# Fitting a minibinder to the helices and loops of DndE

DndE is a bacterial protein from the system that modifies DNA with sulfur. The site in this study was a largely hydrophobic stretch of helices, bordered by loops carrying exposed phenylalanines and a glutamate.

Target sequence: MRLRATPQSRRATSGSKWSSLMLPKRLRISKGATDNLKMLKGRTGLTPNLICRMALLLSLEDGPKGGLRNVEDLGSEFNSPTLFGEFAFLFESLIRQVHGELDTRQCAAVIVSHIDDGLERLRKSRSLSDLVQHSGLLSSVE

Starting 67-residue binder: MTPEQRELFERAATLLTQADEGDKDAEQAVSDILPDSLKGSPETVATVRRLVIKAAMTVMLAIHAAQ

Folding the sequences together gives this model.
Amino acid sequence: MRLRATPQSRRATSGSKWSSLMLPKRLRISKGATDNLKMLKGRTGLTPNLICRMALLLSLEDGPKGGLRNVEDLGSEFNSPTLFGEFAFLFESLIRQVHGELDTRQCAAVIVSHIDDGLERLRKSRSLSDLVQHSGLLSSVE
Amino acid sequence: MTPEQRELFERAATLLTQADEGDKDAEQAVSDILPDSLKGSPETVATVRRLVIKAAMTVMLAIHAAQ
């Protein structure tokens, strides 16, 4: 039996500095990704933010390779807090697990690359159901 | 996201980071999530990452569908 000594001490601080600095505040994806995103939005009815999140996750799932492309960033711009929403902490942790410690510029580059990669994997989706299947969330019916 | 789902994702994210940094207790915890046949390799972390990612995709789609 352990006695409860709960020092809830007043650790002045320390936990907050690091996690808020890796993700970029704003992100501009490629022109090609922008076009794919518009097409997928029309086909699936999902918001652009949700489609980007799915694409990024799908690409990260396979490790760092999809994040190492030279991809231009001349397309649509996103506000990152809105893009990632309440999942920002998870995206940051997954990027760090896959790529290691990155500064903000490096992080933006891998995110843009992964989104481009993931949207390319999803581009043939003709509906929400197709997108869910291409995201690997369903065992193929066949 | 429910508070329970958020807590689960926060714990999973921390565990994956610690295991990747070589924390032995975290490596064991990651290994314990998987069937015995998959334990004990670098692929164990990658497999758990895939499970976390699929769970996140599912929760995001469920939130969207509820709106």
């Amino acid at each position: 039996m352990r006695l409860r000594a709960t020092p809830q001490s007043r650790r002045a601080t320390s936990g907050s500095k690091w996690s808020s600095l890796m993700l970029p505040k704003r992100l501009r994806i490629s022109k090609g990704a922008t076009d794919n995103l518009k097409m997928l939005k029309g086909r699936t009815g999902l918001t652009p933010n949700l489609i980007c999140r799915m694409a990024l996750l799908l690409s990260l799932e396979d490790g760092p390779k999809g994040g190492l492309r030279n991809v231009e960033d001349l397309g649509s711009e996103f506000n990152s807090p809105t893009l990632f929403g309440e999942f920002a902490f998870l995206f940051e942790s997954l990027i760090r697990q896959v790529h290691g410690e990155l500064d903000t510029r490096q992080c933006a580059a891998v995110i843009v690359s992964h989104i481009d990669d993931g949207l390319e994997r999803l581009r043939k989706s003709r509906s929400l159901s197709d997108l869910v299947q291409h995201s690997g969330l369903l065992s193929s019916v066949e | 996201m429910t508070p329970e789902q958020r807590e689960l994702f926060e714990r999973a994210a921390t565990l994956l980071t610690q295991a990747d940094e070589g924390d032995k207790d975290a490596e064991q915890a990651v290994s314990d999530i998987l069937p015995d046949s998959l334990k004990g390799s670098p692929e164990t972390v990658a497999t758990v990452r895939r499970l976390v990612i699929k769970a996140a995709m599912t929760v995001m789609l469920a939130i969207h569908a509820a709106q």

All structures here were modelled, and every effect on binding came from computation rather than experiment. Each mutant was compared with the template, the best design up to that point. Mutations always refer to the binder.

## The main face of helices 1 and 3

The first mutant was F9Y/L61R. Binder F9 had packed against target F87, F89 and L90, and binder L61 against target L46 and M54. Predicted binding was much weaker. The model could not place this mutant reliably. Both mutations brought polar groups to greasy surfaces, so either could have been responsible.

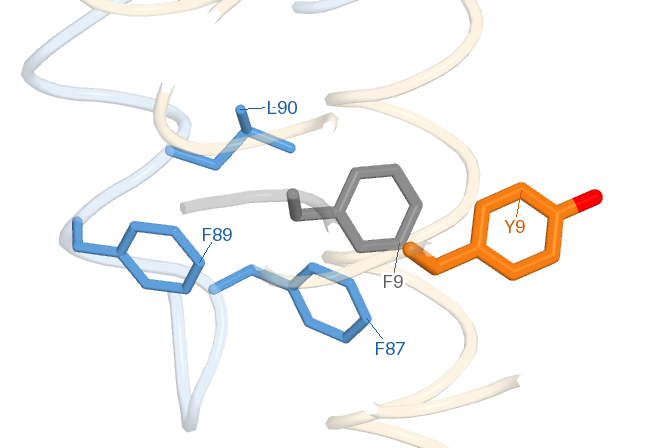
F9Y overlaid on the template's pose by target F87, F89 and L90, with the old side chain gray, the new one orange and target residues blue. Throughout, dashed lines are the polar contacts of just the one model drawn; some don't hold up in repeat predictions, and the text doesn't count them.

I53L changed a helix 3 residue nestled among target L57, L60, E61 and L94. The modelled interaction got weaker. Leucine no longer reached target L60, and binder R49, K54 and M57 each lost a contact. Leucine branches farther from the backbone than isoleucine, which may have disturbed its neighbors.

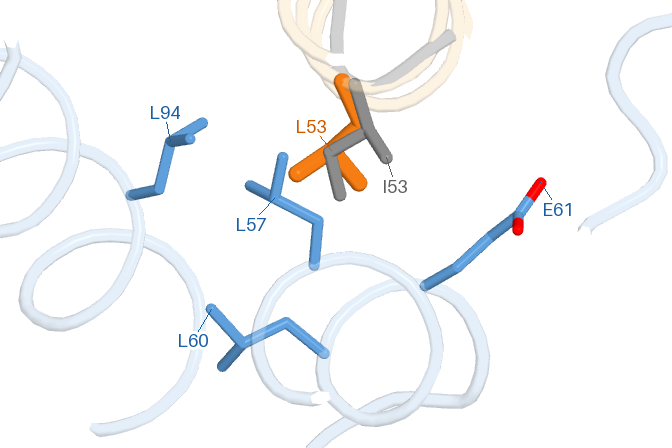
I53L among target L57, L60, E61 and L94.

K54H replaced a lysine that formed a salt bridge with target E61, hydrogen-bonded to the backbone of target S135 and lay against target G136 and L137. It was predicted to be strongly deleterious. No dependable pose emerged. Histidine, shorter and mostly uncharged, probably could not reproduce those polar contacts.

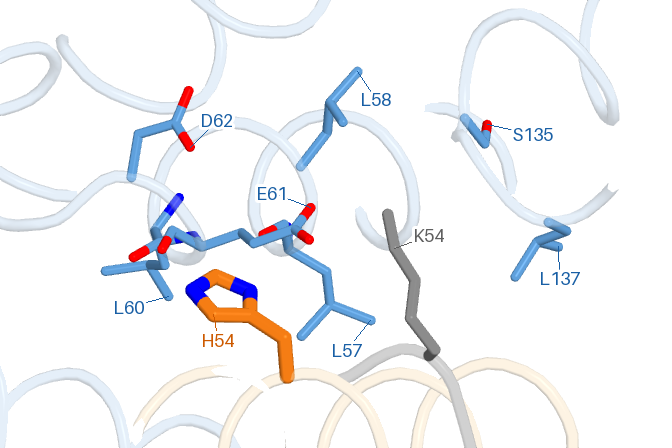
K54H overlaid on the template's pose near target E61, S135 and L137.

K54Y exchanged the same lysine for tyrosine. Predicted binding again fell sharply. The binder shifted, Y54 found no lasting partner, and binder R6 and R49 lost hydrogen bonds to the target backbone. A neutral ring seemed a poor substitute for a flexible, charged chain.

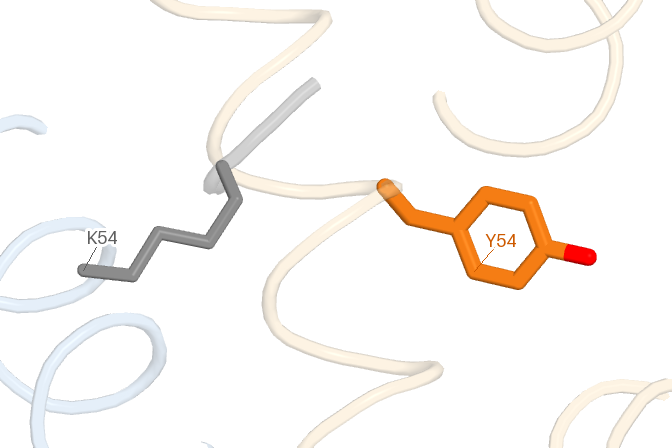
K54Y with the old binder overlaid on the new pose and no target residue near enough to draw.

H64W enlarged a residue that rested on target L46 and L50. This was predicted to be neutral. Tryptophan kept those contacts and reached target L128, suggesting spare room but little reward for filling it.

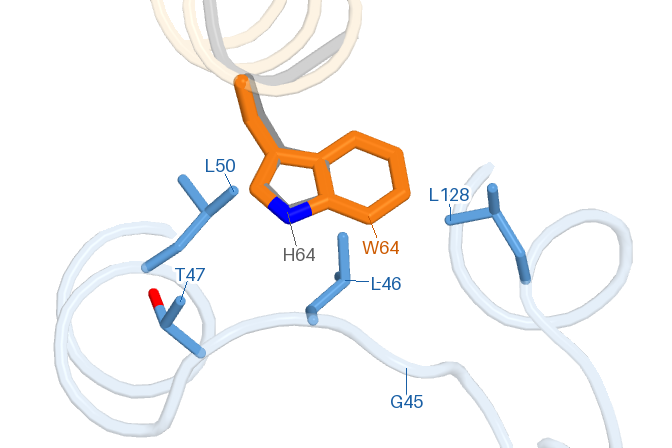
H64W beside target L46, L50 and L128.

A56Q altered an alanine that only grazed target L57 and L90. The modelled interaction became far weaker. Glutamine pressed against target L57, F87 and L90, while binder M60 lost target F91 and binder R6 lost its hydrogen bond. A larger, polar side chain probably crowded this hydrophobic spot.

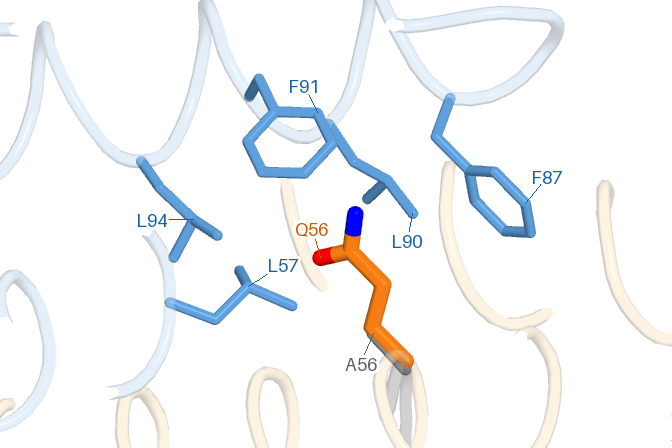
A56Q near target L57, F87, L90 and F91.

R49V/K54R changed the lysine paired with target E61, along with an arginine that hydrogen-bonded to target Q97 and the backbone of target L60 and E61, and packed on target L94 and V98. The pair was predicted to be highly deleterious. Its placement was uncertain. Valine cannot make those side-chain hydrogen bonds, but the cost of each mutation could not be separated.

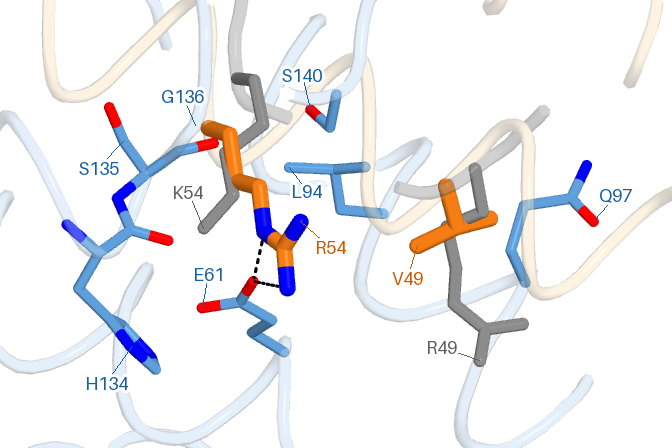
R49V/K54R with target E61, L94, Q97 and S135.

I53L/M57V combined the earlier leucine substitution with a change to the methionine spanning target M54, L57, L58, S135 and L137. Predicted binding was far weaker, with no trustworthy pose. Since I53L alone had been less damaging, the short valine probably added harm by leaving that broad pocket underfilled.

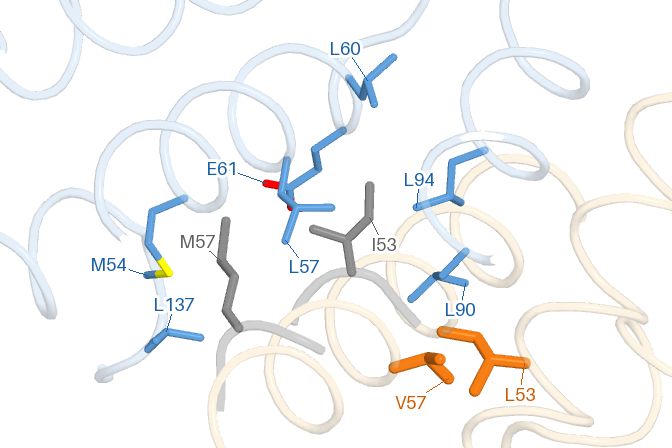
I53L/M57V overlaid on the template's pose among target M54, L57, L94 and L137.

K54L/T58V removed the salt-bridging lysine and a threonine that brushed target L137. The modelled interaction weakened greatly. The binder moved, and neither new residue held a steady contact. Loss of the lysine's polar contacts was a plausible cause, although T58V was never tested alone.

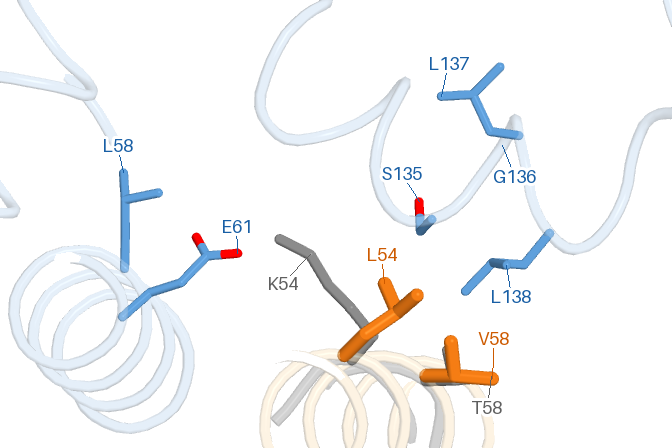
K54L/T58V near target E61, S135 and L137.

## The N-terminus and the target's E86 loop

E10P put proline into helix 1, where glutamate had leaned on target F89. It was predicted to be deleterious. Proline touched target F89 and L90, and binder R6 gained a salt bridge with target E86, but binder M1 and R6 lost hydrogen bonds involving that residue. Proline lacks a backbone NH and may have distorted the helix.

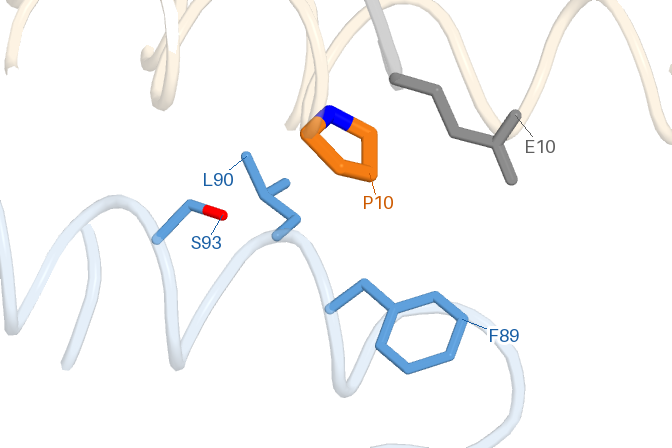
E10P beside target F89, L90 and S93.

Next came M1K/S31E. Binder M1 had packed on target E86 and F87 and made a backbone hydrogen bond to E86, while binder S31 in helix 2 had no steady contact. Predicted binding was much stronger, and this mutant became the template.

The binder settled into a different pose. K1 only skimmed target S140 and E142, and E31 packed on target F89. Binder R6 and F9 left that ring, binder A19 joined it, and binder L16 and D20 met target F87. The gain probably came from this rearrangement, though neither mutation could be credited alone.

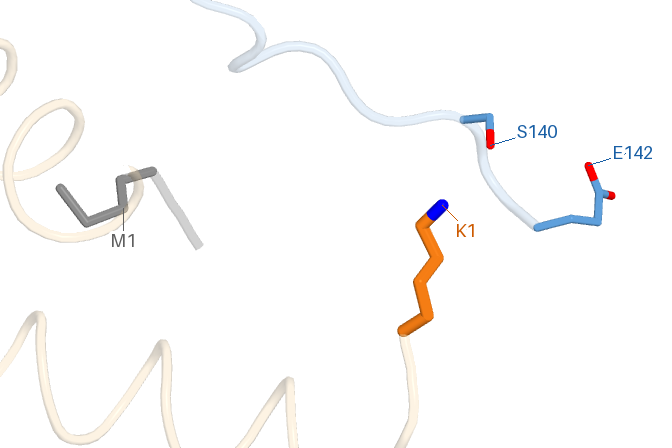
M1K near target S140 and E142, with the old binder overlaid on the new pose.

K1F then replaced the lysine lying lightly against target S140 and E142. The modelled interaction got much weaker. Phenylalanine packed on target F87, the pose shifted, and the new contacts of binder L16, A19 and D20 vanished. Methionine had also sat on that ring, so a hydrophobic first residue may favor a poorer arrangement.

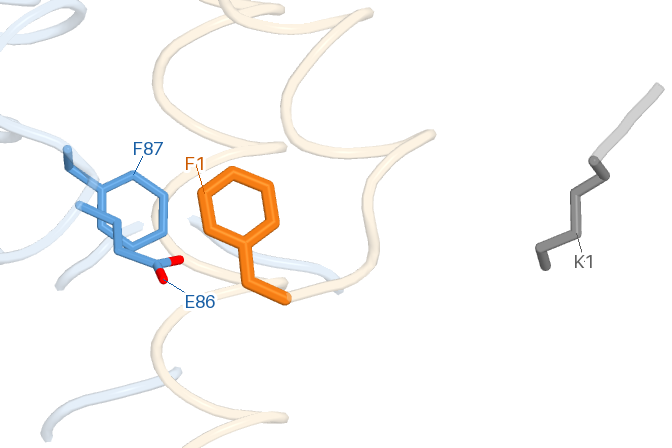
K1F by target E86 and F87, with the old binder overlaid on the new pose.

## Helix 2 and the edges of the site

D20Y/H64W placed large aromatics where aspartate had touched target F87 and histidine had touched target L46 and L50. Predicted binding was essentially unchanged, and the template stayed. Y20 added target E86 and W64 added target L128. A like-charge approach between binder E27 and target E86 disappeared, but so did binder S37's hydrogen bond to target Q97, so gains and losses may have cancelled.

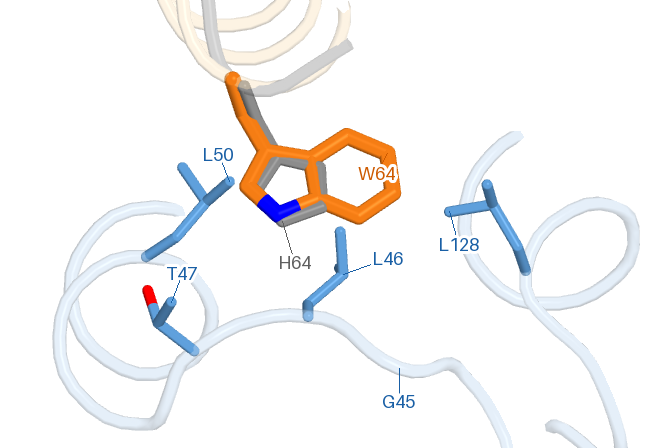
H64W, from the double mutant, beside target L46, L50 and L128.

P35K changed a helix 2 proline with no steady target contact. It was predicted to be beneficial and was carried forward in the new template. Lysine made no steady contact either, so the effect appeared indirect. Binder L16 gained target L90, binder L38 reached target Q97, and a backbone hydrogen bond to Q97 passed from binder L34 to V45. Removing proline may have let the helix settle differently.

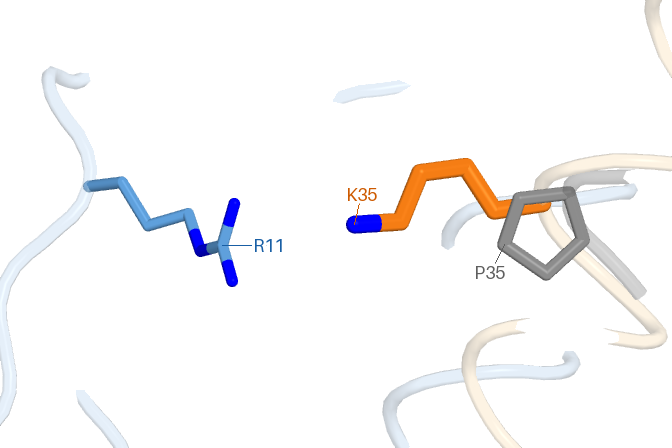
P35K with target R11.

T14E/K35R altered two residues that had no consistent partner on the target. The pair was predicted to be neutral and was not kept. Neither new side chain engaged the target, although binder L61 regained target L46. Both positions seemed tolerant of these charged residues.

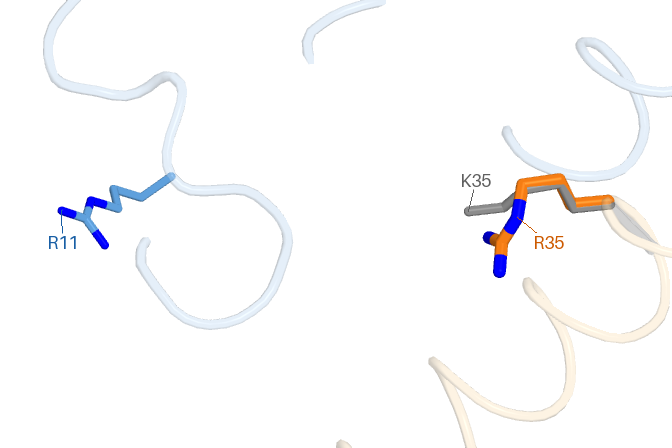
K35R, from the double mutant, with target R11.

## Helix 3 and the target's leucines

I53V trimmed the isoleucine packed among target L57, L60, E61 and L94. The modelled interaction held about steady, leaving the template in place. Valine lost target L60, while binder R49 and A56 gained packing nearby. Leucine had lost that same contact and fared worse, albeit in an earlier template, so the branching shared by valine and isoleucine may matter more than reaching L60.

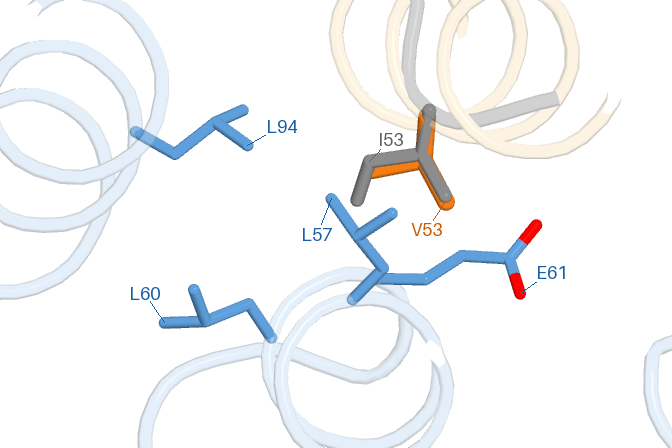
I53V among target L57, L60, E61 and L94.

T58M lengthened the threonine that lightly touched target L137. Predicted binding stayed about the same. Methionine packed on L137 and binder K54 reached target S140, but extra contact at this edge apparently added little.

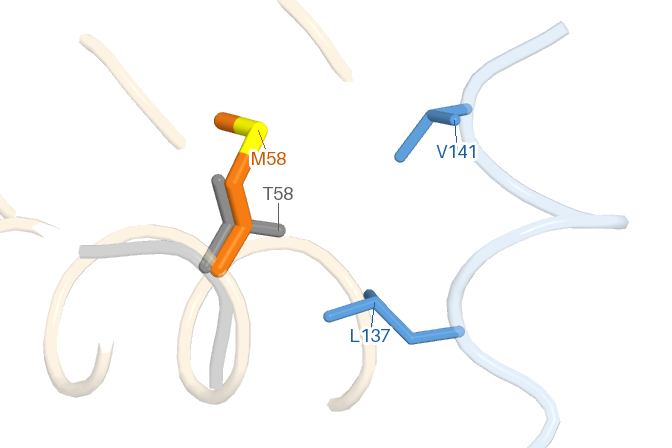
T58M beside target L137 and V141.

## What DndE wants from a binder

The best design was M1K/S31E/P35K, with a confidently modelled interface and much stronger predicted binding than the start.

Final sequence: KTPEQRELFERAATLLTQADEGDKDAEQAVEDILKDSLKGSPETVATVRRLVIKAAMTVMLAIHAAQ

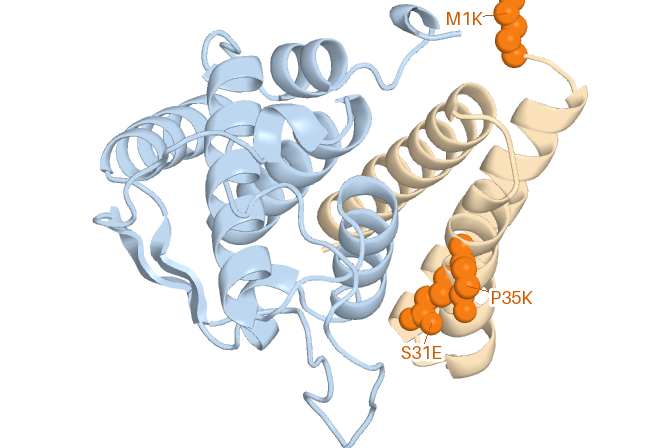
The final complex, with the target pale blue, the binder pale orange and the side chains that differ from the start as orange spheres.

The predictions favored a hydrophobic core on binder helix 3: isoleucine or valine at 53, a small alanine at 56 and a long methionine at 57. Binder M60, L61, I63 and H64 extended this surface toward target F87, F91, M54 and L46. Beside it, binder R49 hydrogen-bonded to target Q97 and the backbone of target L60 and E61. Lysine was favored at binder position 54, although that evidence came from the starting pose, and in the final model it only packed on target L137.

In the preferred pose, binder L16 and D20 covered target F87, binder A19, V30 and E31 gathered around target F89, and binder S37, L38 and V45 met target Q97. This arrangement went with K1 and E31 together, and a lysine or arginine in place of P35 improved the prediction further.

The models argued against a hydrophobic first residue, proline at binder position 10, leucine at 53, rings at 54 and polar bulk at 56. Larger side chains at binder positions 20, 58 and 64 added contacts with no predicted benefit.